Researcher: The target is an HMA domain-containing protein from Chitinophaga.

Target sequence: MYNVRLNYSLLFLCLFFFNACAEDHASLRKSIHSLDADMLSTGTYVIIPNQGCEGCISQAEAFVKKNITKDNIRYVFTRIQSTKLLKIKLGNDIMSSRKILLDTANTIEYPDKKNDIYPMIVTVSDHKVSRITYQSPTTGGLTELLNDK

Starting binder sequence: MSRRERRRRRRMIYRQYSEIIRVIPESDLENDPRIRRLLRRLERAMRRLERMPPPSDQEEERMLEEILQIIEEILDEIEEELERRRRRRRRRR

Predicted starting complex, target first:
Amino acid sequence: MYNVRLNYSLLFLCLFFFNACAEDHASLRKSIHSLDADMLSTGTYVIIPNQGCEGCISQAEAFVKKNITKDNIRYVFTRIQSTKLLKIKLGNDIMSSRKILLDTANTIEYPDKKNDIYPMIVTVSDHKVSRITYQSPTTGGLTELLNDK
Amino acid sequence: MSRRERRRRRRMIYRQYSEIIRVIPESDLENDPRIRRLLRRLERAMRRLERMPPPSDQEEERMLEEILQIIEEILDEIEEELERRRRRRRRRR
Repeated sequence: MYNVRLNYSLLFLCLFFFNACAEDHASLRKSIHSLDADMLSTGTYVIIPNQGCEGCISQAEAFVKKNITKDNIRYVFTRIQSTKLLKIKLGNDIMSSRKILLDTANTIEYPDKKNDIYPMIVTVSDHKVSRITYQSPTTGGLTELLNDK
Repeated sequence: MSRRERRRRRRMIYRQYSEIIRVIPESDLENDPRIRRLLRRLERAMRRLERMPPPSDQEEERMLEEILQIIEEILDEIEEELERRRRRRRRRR
């Protein structure tokens, strides 16, 4: 009798944790899907803010130019202040790519607001967000993406 | 416009200026007389904003809008010159 009650209580608690995690990732997945109707079932989305860590953002912009031909990586620019300036920085050919997604309605919300000054690397597996990393002074999300190849 | 929003616009102006002065040499535009003239005009307007704080919120708002307009003119001129260069390259064999 006591063992059965304890087991059900522990199982019930685990279900609550699972639902909370899925809800956070579901919001980000929904935002990406709104920008990319043919959302990757498996692949990577690099979310690049307009303001924040200047060095980190510049690294992400350079990453876009170097890696635009990779089919499993797409790029979301969010909080855009000037599409003209972005076009000048990336060039017309890159800006015309289907891999470039412009979040003009600012629908992307970072799971942790403290990290919203960094490029965010969102890994998708089987239509679900499976991992989130950042390119910051202390984390190398873009470097890891290159090394995993 | 609130004081918080005016501070946000100030930061946005400095960031856009920082990006413009980086992009100009990367695009081989540092000697373009139209862009140099506009850049000098921008820098004068920014110095006015820094040296003599405006006496009213309305005047600060006007100065920020002037600077944003000059920035837009610079971006337009950069885009037009890059497009002119692109058309010249397409005409060569």

Modeller: All structures and outcomes here are computed predictions, plausible but unverified by measurement.

Researcher: The first trial changes the binder from M to A at position 12, Q to M at position 16 and E to D at position 19. True or false: this favors binding.

Modeller: True, as predicted. On helix 1, A12 keeps the contact with target Q81. Where Q16 only grazed the target, M16 lies against its Q81 and L85, plausibly adding hydrophobic burial. D19 retains the salt bridge to target K89, despite nearing the like-charged E61. No substitution can be credited alone, but all three carry forward into the parent sequence.

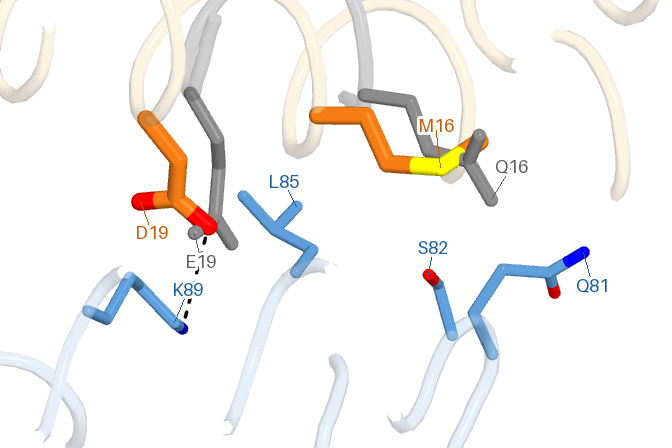
E to D at position 19 and Q to M at position 16 near target Q81, L85 and K89, with old side chains gray, new ones orange and target residues blue. Each close-up shows one of several predicted models, with close polar atoms joined by dashes; the text counts only contacts that most of the models share.

Researcher: Are L to I at position 75, E to K at position 79 and R to V at position 86 predicted to improve on the parent sequence?

Modeller: No, a step backward. On helix 3, I75 still meets target K84 and L85 but loses I88. K79 gives up the contact with target K84, perhaps because both are positive, and V86 loses a faint touch on target N92.

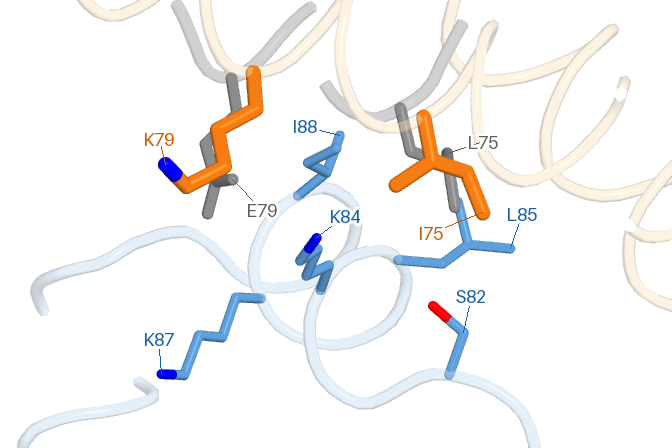
L to I at position 75 and E to K at position 79, with target K84, L85 and I88.

Researcher: What would you expect from R to Y at position 8, A to K at position 12 and R to E at position 22?

Modeller: Expect weaker binding. Y8, like the arginine, only skims the target, K12 meets target Q81 as alanine did, and E22 loses marginal contacts. Such small changes don't explain the decline.

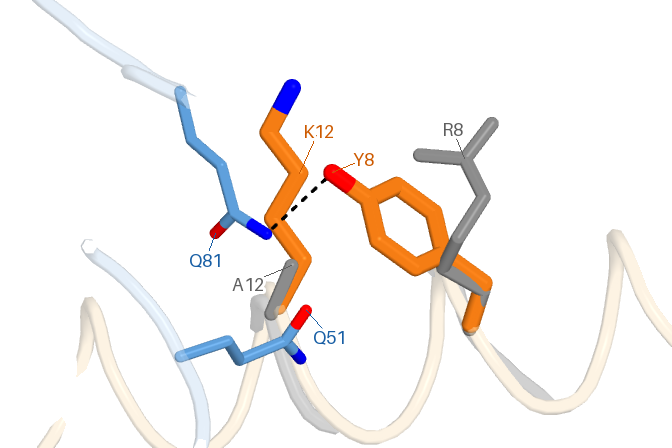
A to K at position 12 and R to Y at position 8, with target Q51 and Q81.

Researcher: Is the variant with E to R at position 72, L to F at position 75 and E to V at position 79 an improvement?

Modeller: No, it's a large predicted setback, and the binder cannot be placed reliably. All three original residues engaged target K84. Replacing the salt-bridging E72 with a positive side chain could repel that lysine, though there are no dependable new contacts to check.

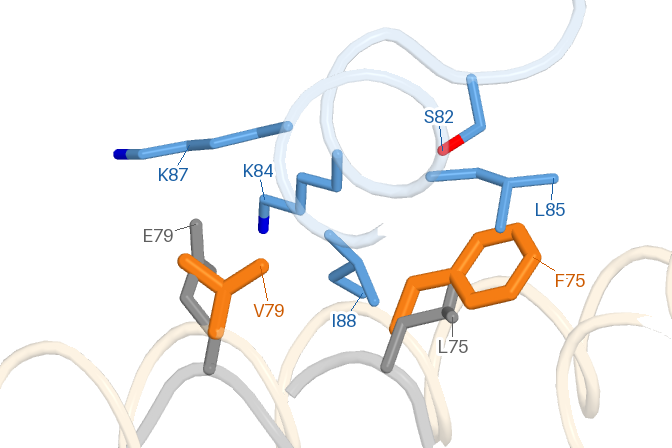
L to F at position 75 and E to V at position 79, with target K84, L85 and I88.

Researcher: Give me a call on M to K at position 16, D to E at position 19 and R to K at position 22: keep, cut or indifferent?

Modeller: Cut; predicted binding worsens sharply. E19 still pairs with target K89, and K22 gains a salt bridge to target E54, while binder R15 loses its bridge to target E61. K16 keeps methionine's neighbors but brings a charge beside the target's hydrophobic L85, which may be costly.

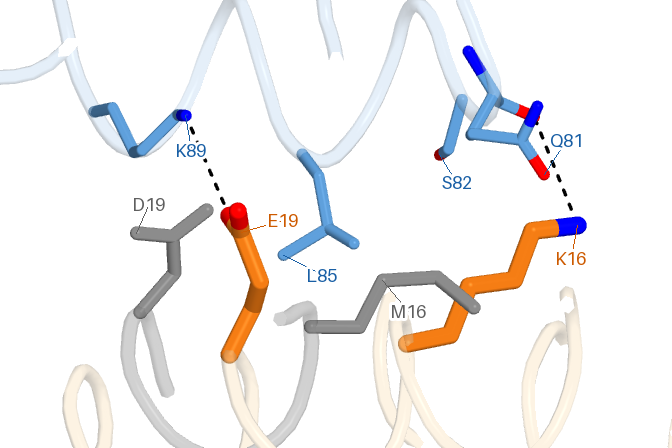
D to E at position 19 and M to K at position 16, with target Q81, L85 and K89.

Researcher: True or false: R to H at position 15, E to Q at position 72 and I to Y at position 78 would favor binding.

Modeller: False; they are predicted to disfavor it. H15 trades the salt bridge with target E61 for a hydrogen bond to E54 and contact with Q51 and G52. Y78 meets target I88 as before. Neutral Q72 loses the bridge to target K84, a possible cost even though binder E79 now forms one.

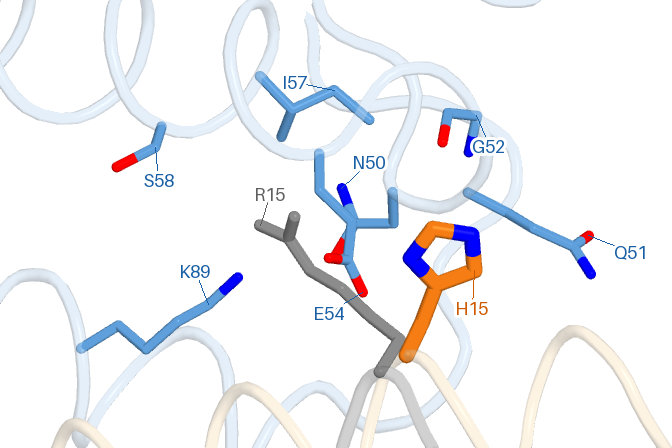
R to H at position 15, with target Q51, G52 and E54.

Researcher: Do R to A at position 15, E to D at position 72 and E to L at position 79 improve on the parent sequence?

Modeller: Yes, a predicted improvement. E79 touched only target K84, whereas L79 spans K84, K87 and I88. Leucine probably suits both the isoleucine and the nonpolar stems of those lysines. D72 preserves the bridge to target K84. A15 sheds a bridge to target E61, but also a like-charge approach to K89. Their shares can't be separated, and all three join the parent sequence.

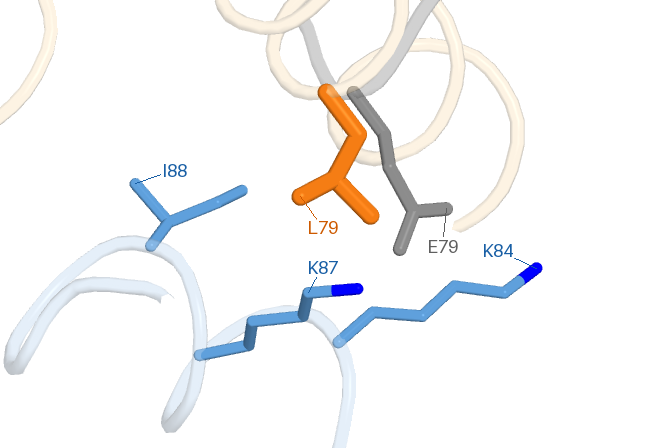
E to L at position 79, with target K84, K87 and I88.

Researcher: What would you expect from A to Q at position 15, V to I at position 23 and L to F at position 75?

Modeller: Expect roughly unchanged binding, so the parent sequence stays. Q15 makes fuller contact with target Q51, I23 still meets target I88, and F75 adds target S82 to leucine's partners. However, binder M16 loses target L85, perhaps offsetting the gains. Phenylalanine at 75 can evidently be accommodated in this setting.

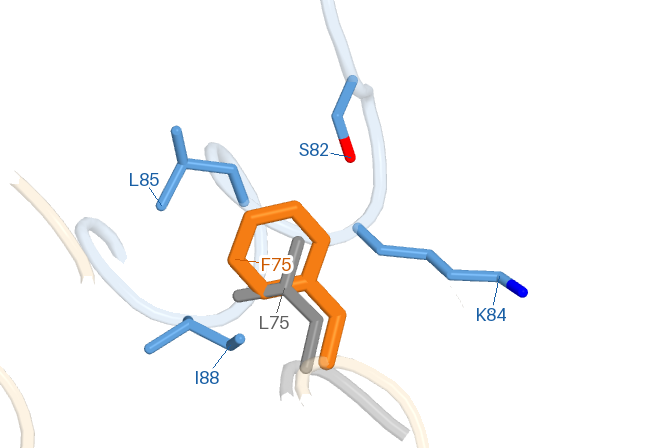
L to F at position 75, with target S82, K84, L85 and I88.

Researcher: Is the variant with P to S at position 55, D to A at position 57 and D to E at position 72 an improvement?

Modeller: No, it's predicted to be on par, and isn't adopted. Position 55, in a loop, and position 57, on helix 3, have no stable target contact either way. E72 keeps the bridge to target K84 and also rests against it, suggesting that charge matters more than length here.

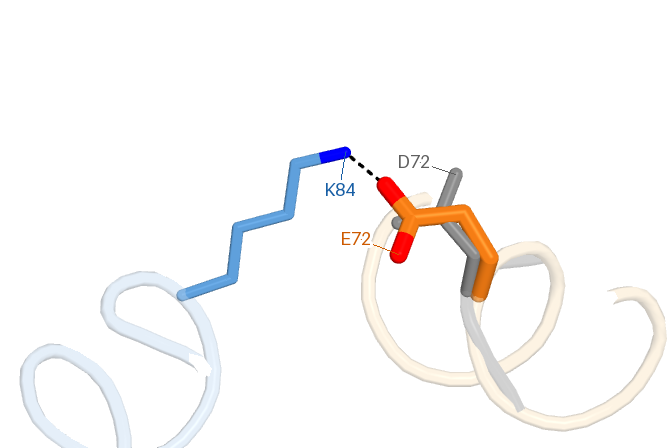
D to E at position 72, with target K84.

Researcher: Keep, cut or indifferent: M to N at position 16, L to I at position 75 and D to Y at position 76?

Modeller: Cut; modelled binding falls steeply. N16 loses target Q81, and I75 again misses target I88. Y76 cannot replace aspartate's salt bridge to target K84, and binder D72 loses its bridge too. Stripping that lysine of both partners is a plausible cause.

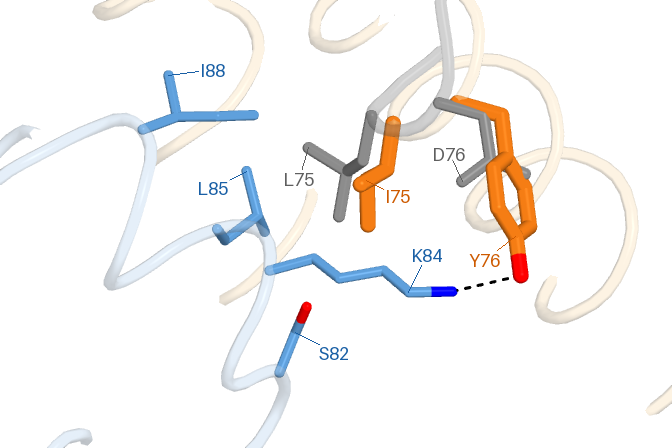
L to I at position 75 and D to Y at position 76, with target K84, L85 and I88.

Researcher: True or false: R to N at position 11, A to H at position 12 and V to M at position 23 would favor binding.

Modeller: False; the prediction is much worse. Position 11 stays peripheral, H12 adds a hydrogen bond to target Q81, and M23 reaches target L85 as well as I88. But binder M16 loses target Q81, and binder S18 loses its hydrogen bond to target E54. The larger side chains at 12 and 23 may unsettle helix 1.

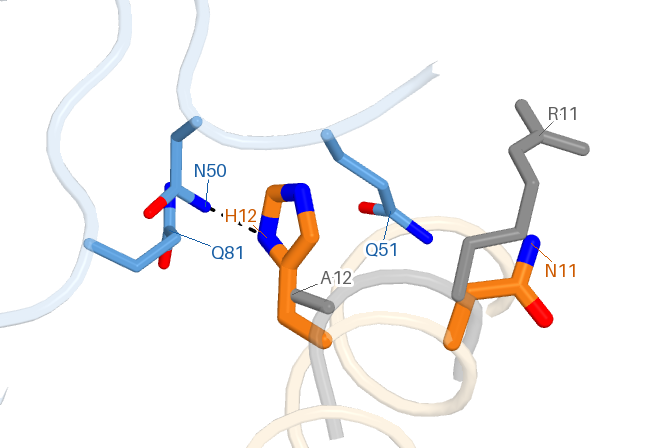
A to H at position 12 and R to N at position 11, with target Q51 and Q81.

Researcher: Are D to E at position 19, D to Y at position 72 and L to Y at position 79 predicted to beat the parent sequence?

Modeller: No, a big step backward. E19 keeps its bridge to target K89 but nears the like-charged E61. Y79 retains leucine's partners. Y72 forfeits the bridge to target K84, and binder L75 also loses that lysine, which again suggests it needs its acidic neighbors.

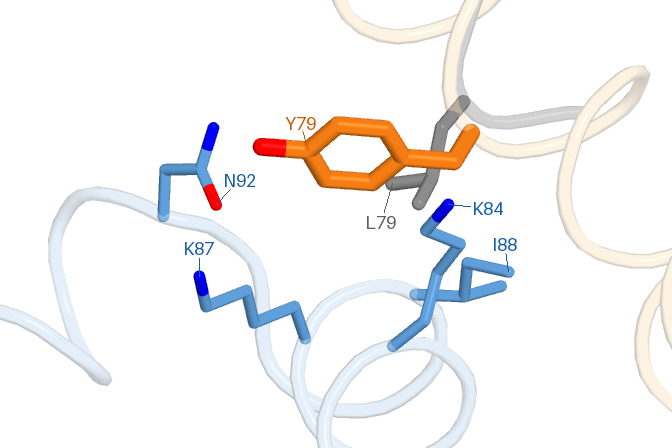
L to Y at position 79, with target K84, K87 and I88.

Researcher: What would you expect from R to E at position 11, D to N at position 19 and L to W at position 79?

Modeller: Expect weaker binding. E11 still only brushes target Q51. N19 reduces the salt bridge with target K89 to a hydrogen bond, while bulky W79 reaches target N92 but leaves K84. Either exchange could contribute.

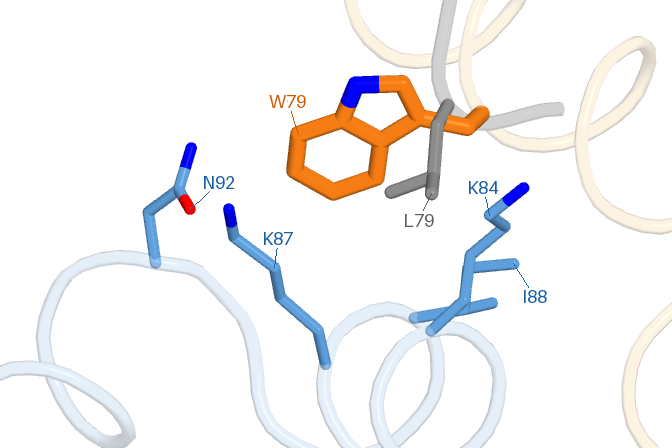
L to W at position 79, with target K84, K87, I88 and N92.

Researcher: Is the variant with A to T at position 15, D to Y at position 19 and R to L at position 22 an improvement?

Modeller: No, predicted binding is far poorer. T15 makes only glancing contacts. L22 removes a positive charge near target K89 but finds no lasting partner. Y19 still lies against target L85 and K89, yet without the salt bridge, which likely matters. Binder S18 also loses its hydrogen bond to target E54.

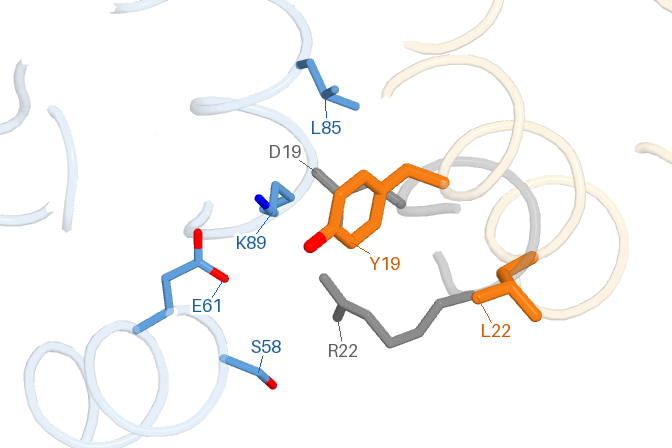
D to Y at position 19 and R to L at position 22, with target E61, L85 and K89.

Researcher: Give me a call on A to G at position 15, M to F at position 16 and L to V at position 75.

Modeller: Cut; predicted binding worsens. G15 loses a light contact, and glycine tends to destabilize helices. F16 keeps target L85 but swaps Q81 for S82. V75 retains leucine's partners, yet binder D72 loses its bridge to target K84 and binder A12 loses target Q81, suggesting a disturbed fit on both helices.

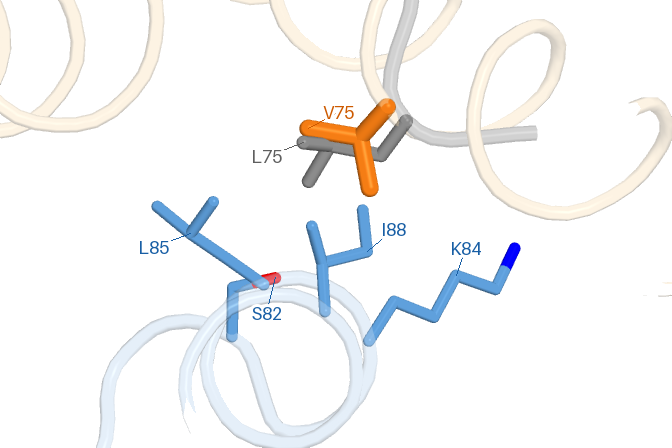
L to V at position 75, with target K84, L85 and I88.

Researcher: True or false: V to L at position 23, I to K at position 78 and R to K at position 86 would favor binding.

Modeller: False; they are expected to weaken it. L23 adds target K89 to its I88 contact, and K86 loses a faint touch on target N92. K78 still meets target I88, but a charged side chain probably suits that hydrophobic spot less well than isoleucine.

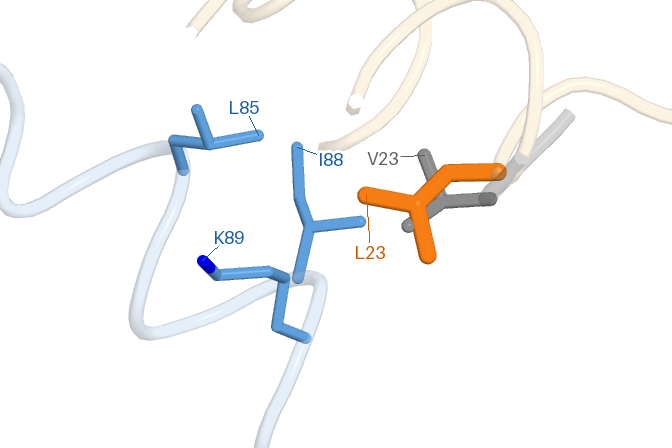
V to L at position 23, with target L85, I88 and K89.

Researcher: Which design is best overall, and what does this target want?

Modeller: The seventh trial's design, which has a confidently modelled interface and is predicted to bind better than the start. It carries the substitutions A12, A15, M16, D19, D72 and L79.

Final binder sequence: MSRRERRRRRRAIYAMYSDIIRVIPESDLENDPRIRRLLRRLERAMRRLERMPPPSDQEEERMLEEILQIIDEILDEILEELERRRRRRRRRR

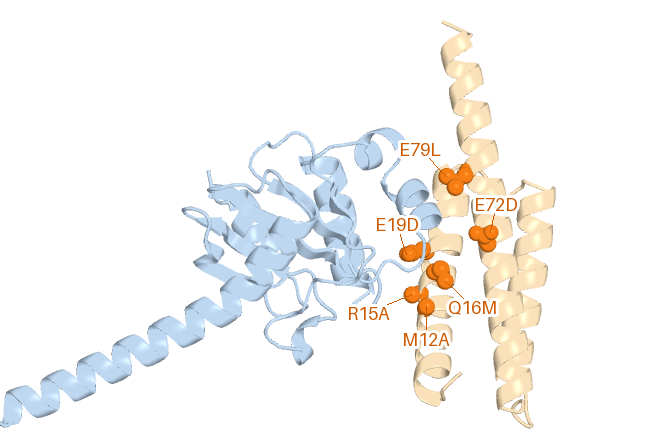
The whole final complex, with the target pale blue, the binder pale orange and side chains that differ from the start as orange spheres.

Modeller: The predictions favor a hydrophobic core against the target's L85 and I88, formed by binder M16, V23, L75, I78 and L79. Around it they favor acids facing the target's lysines: D19 for K89, and D76 plus D or E at 72 for K84. Small A12 sits by target Q81, and binder S18 hydrogen-bonds to target E54.

They argue against removing those acids, putting lysine at 16, 78 or 79, using beta-branched residues at 75, or adding bulk at 12 or aromatics at 79. Because substitutions come in groups, each preference is an inference, but extra contacts alone do not reliably improve predicted binding.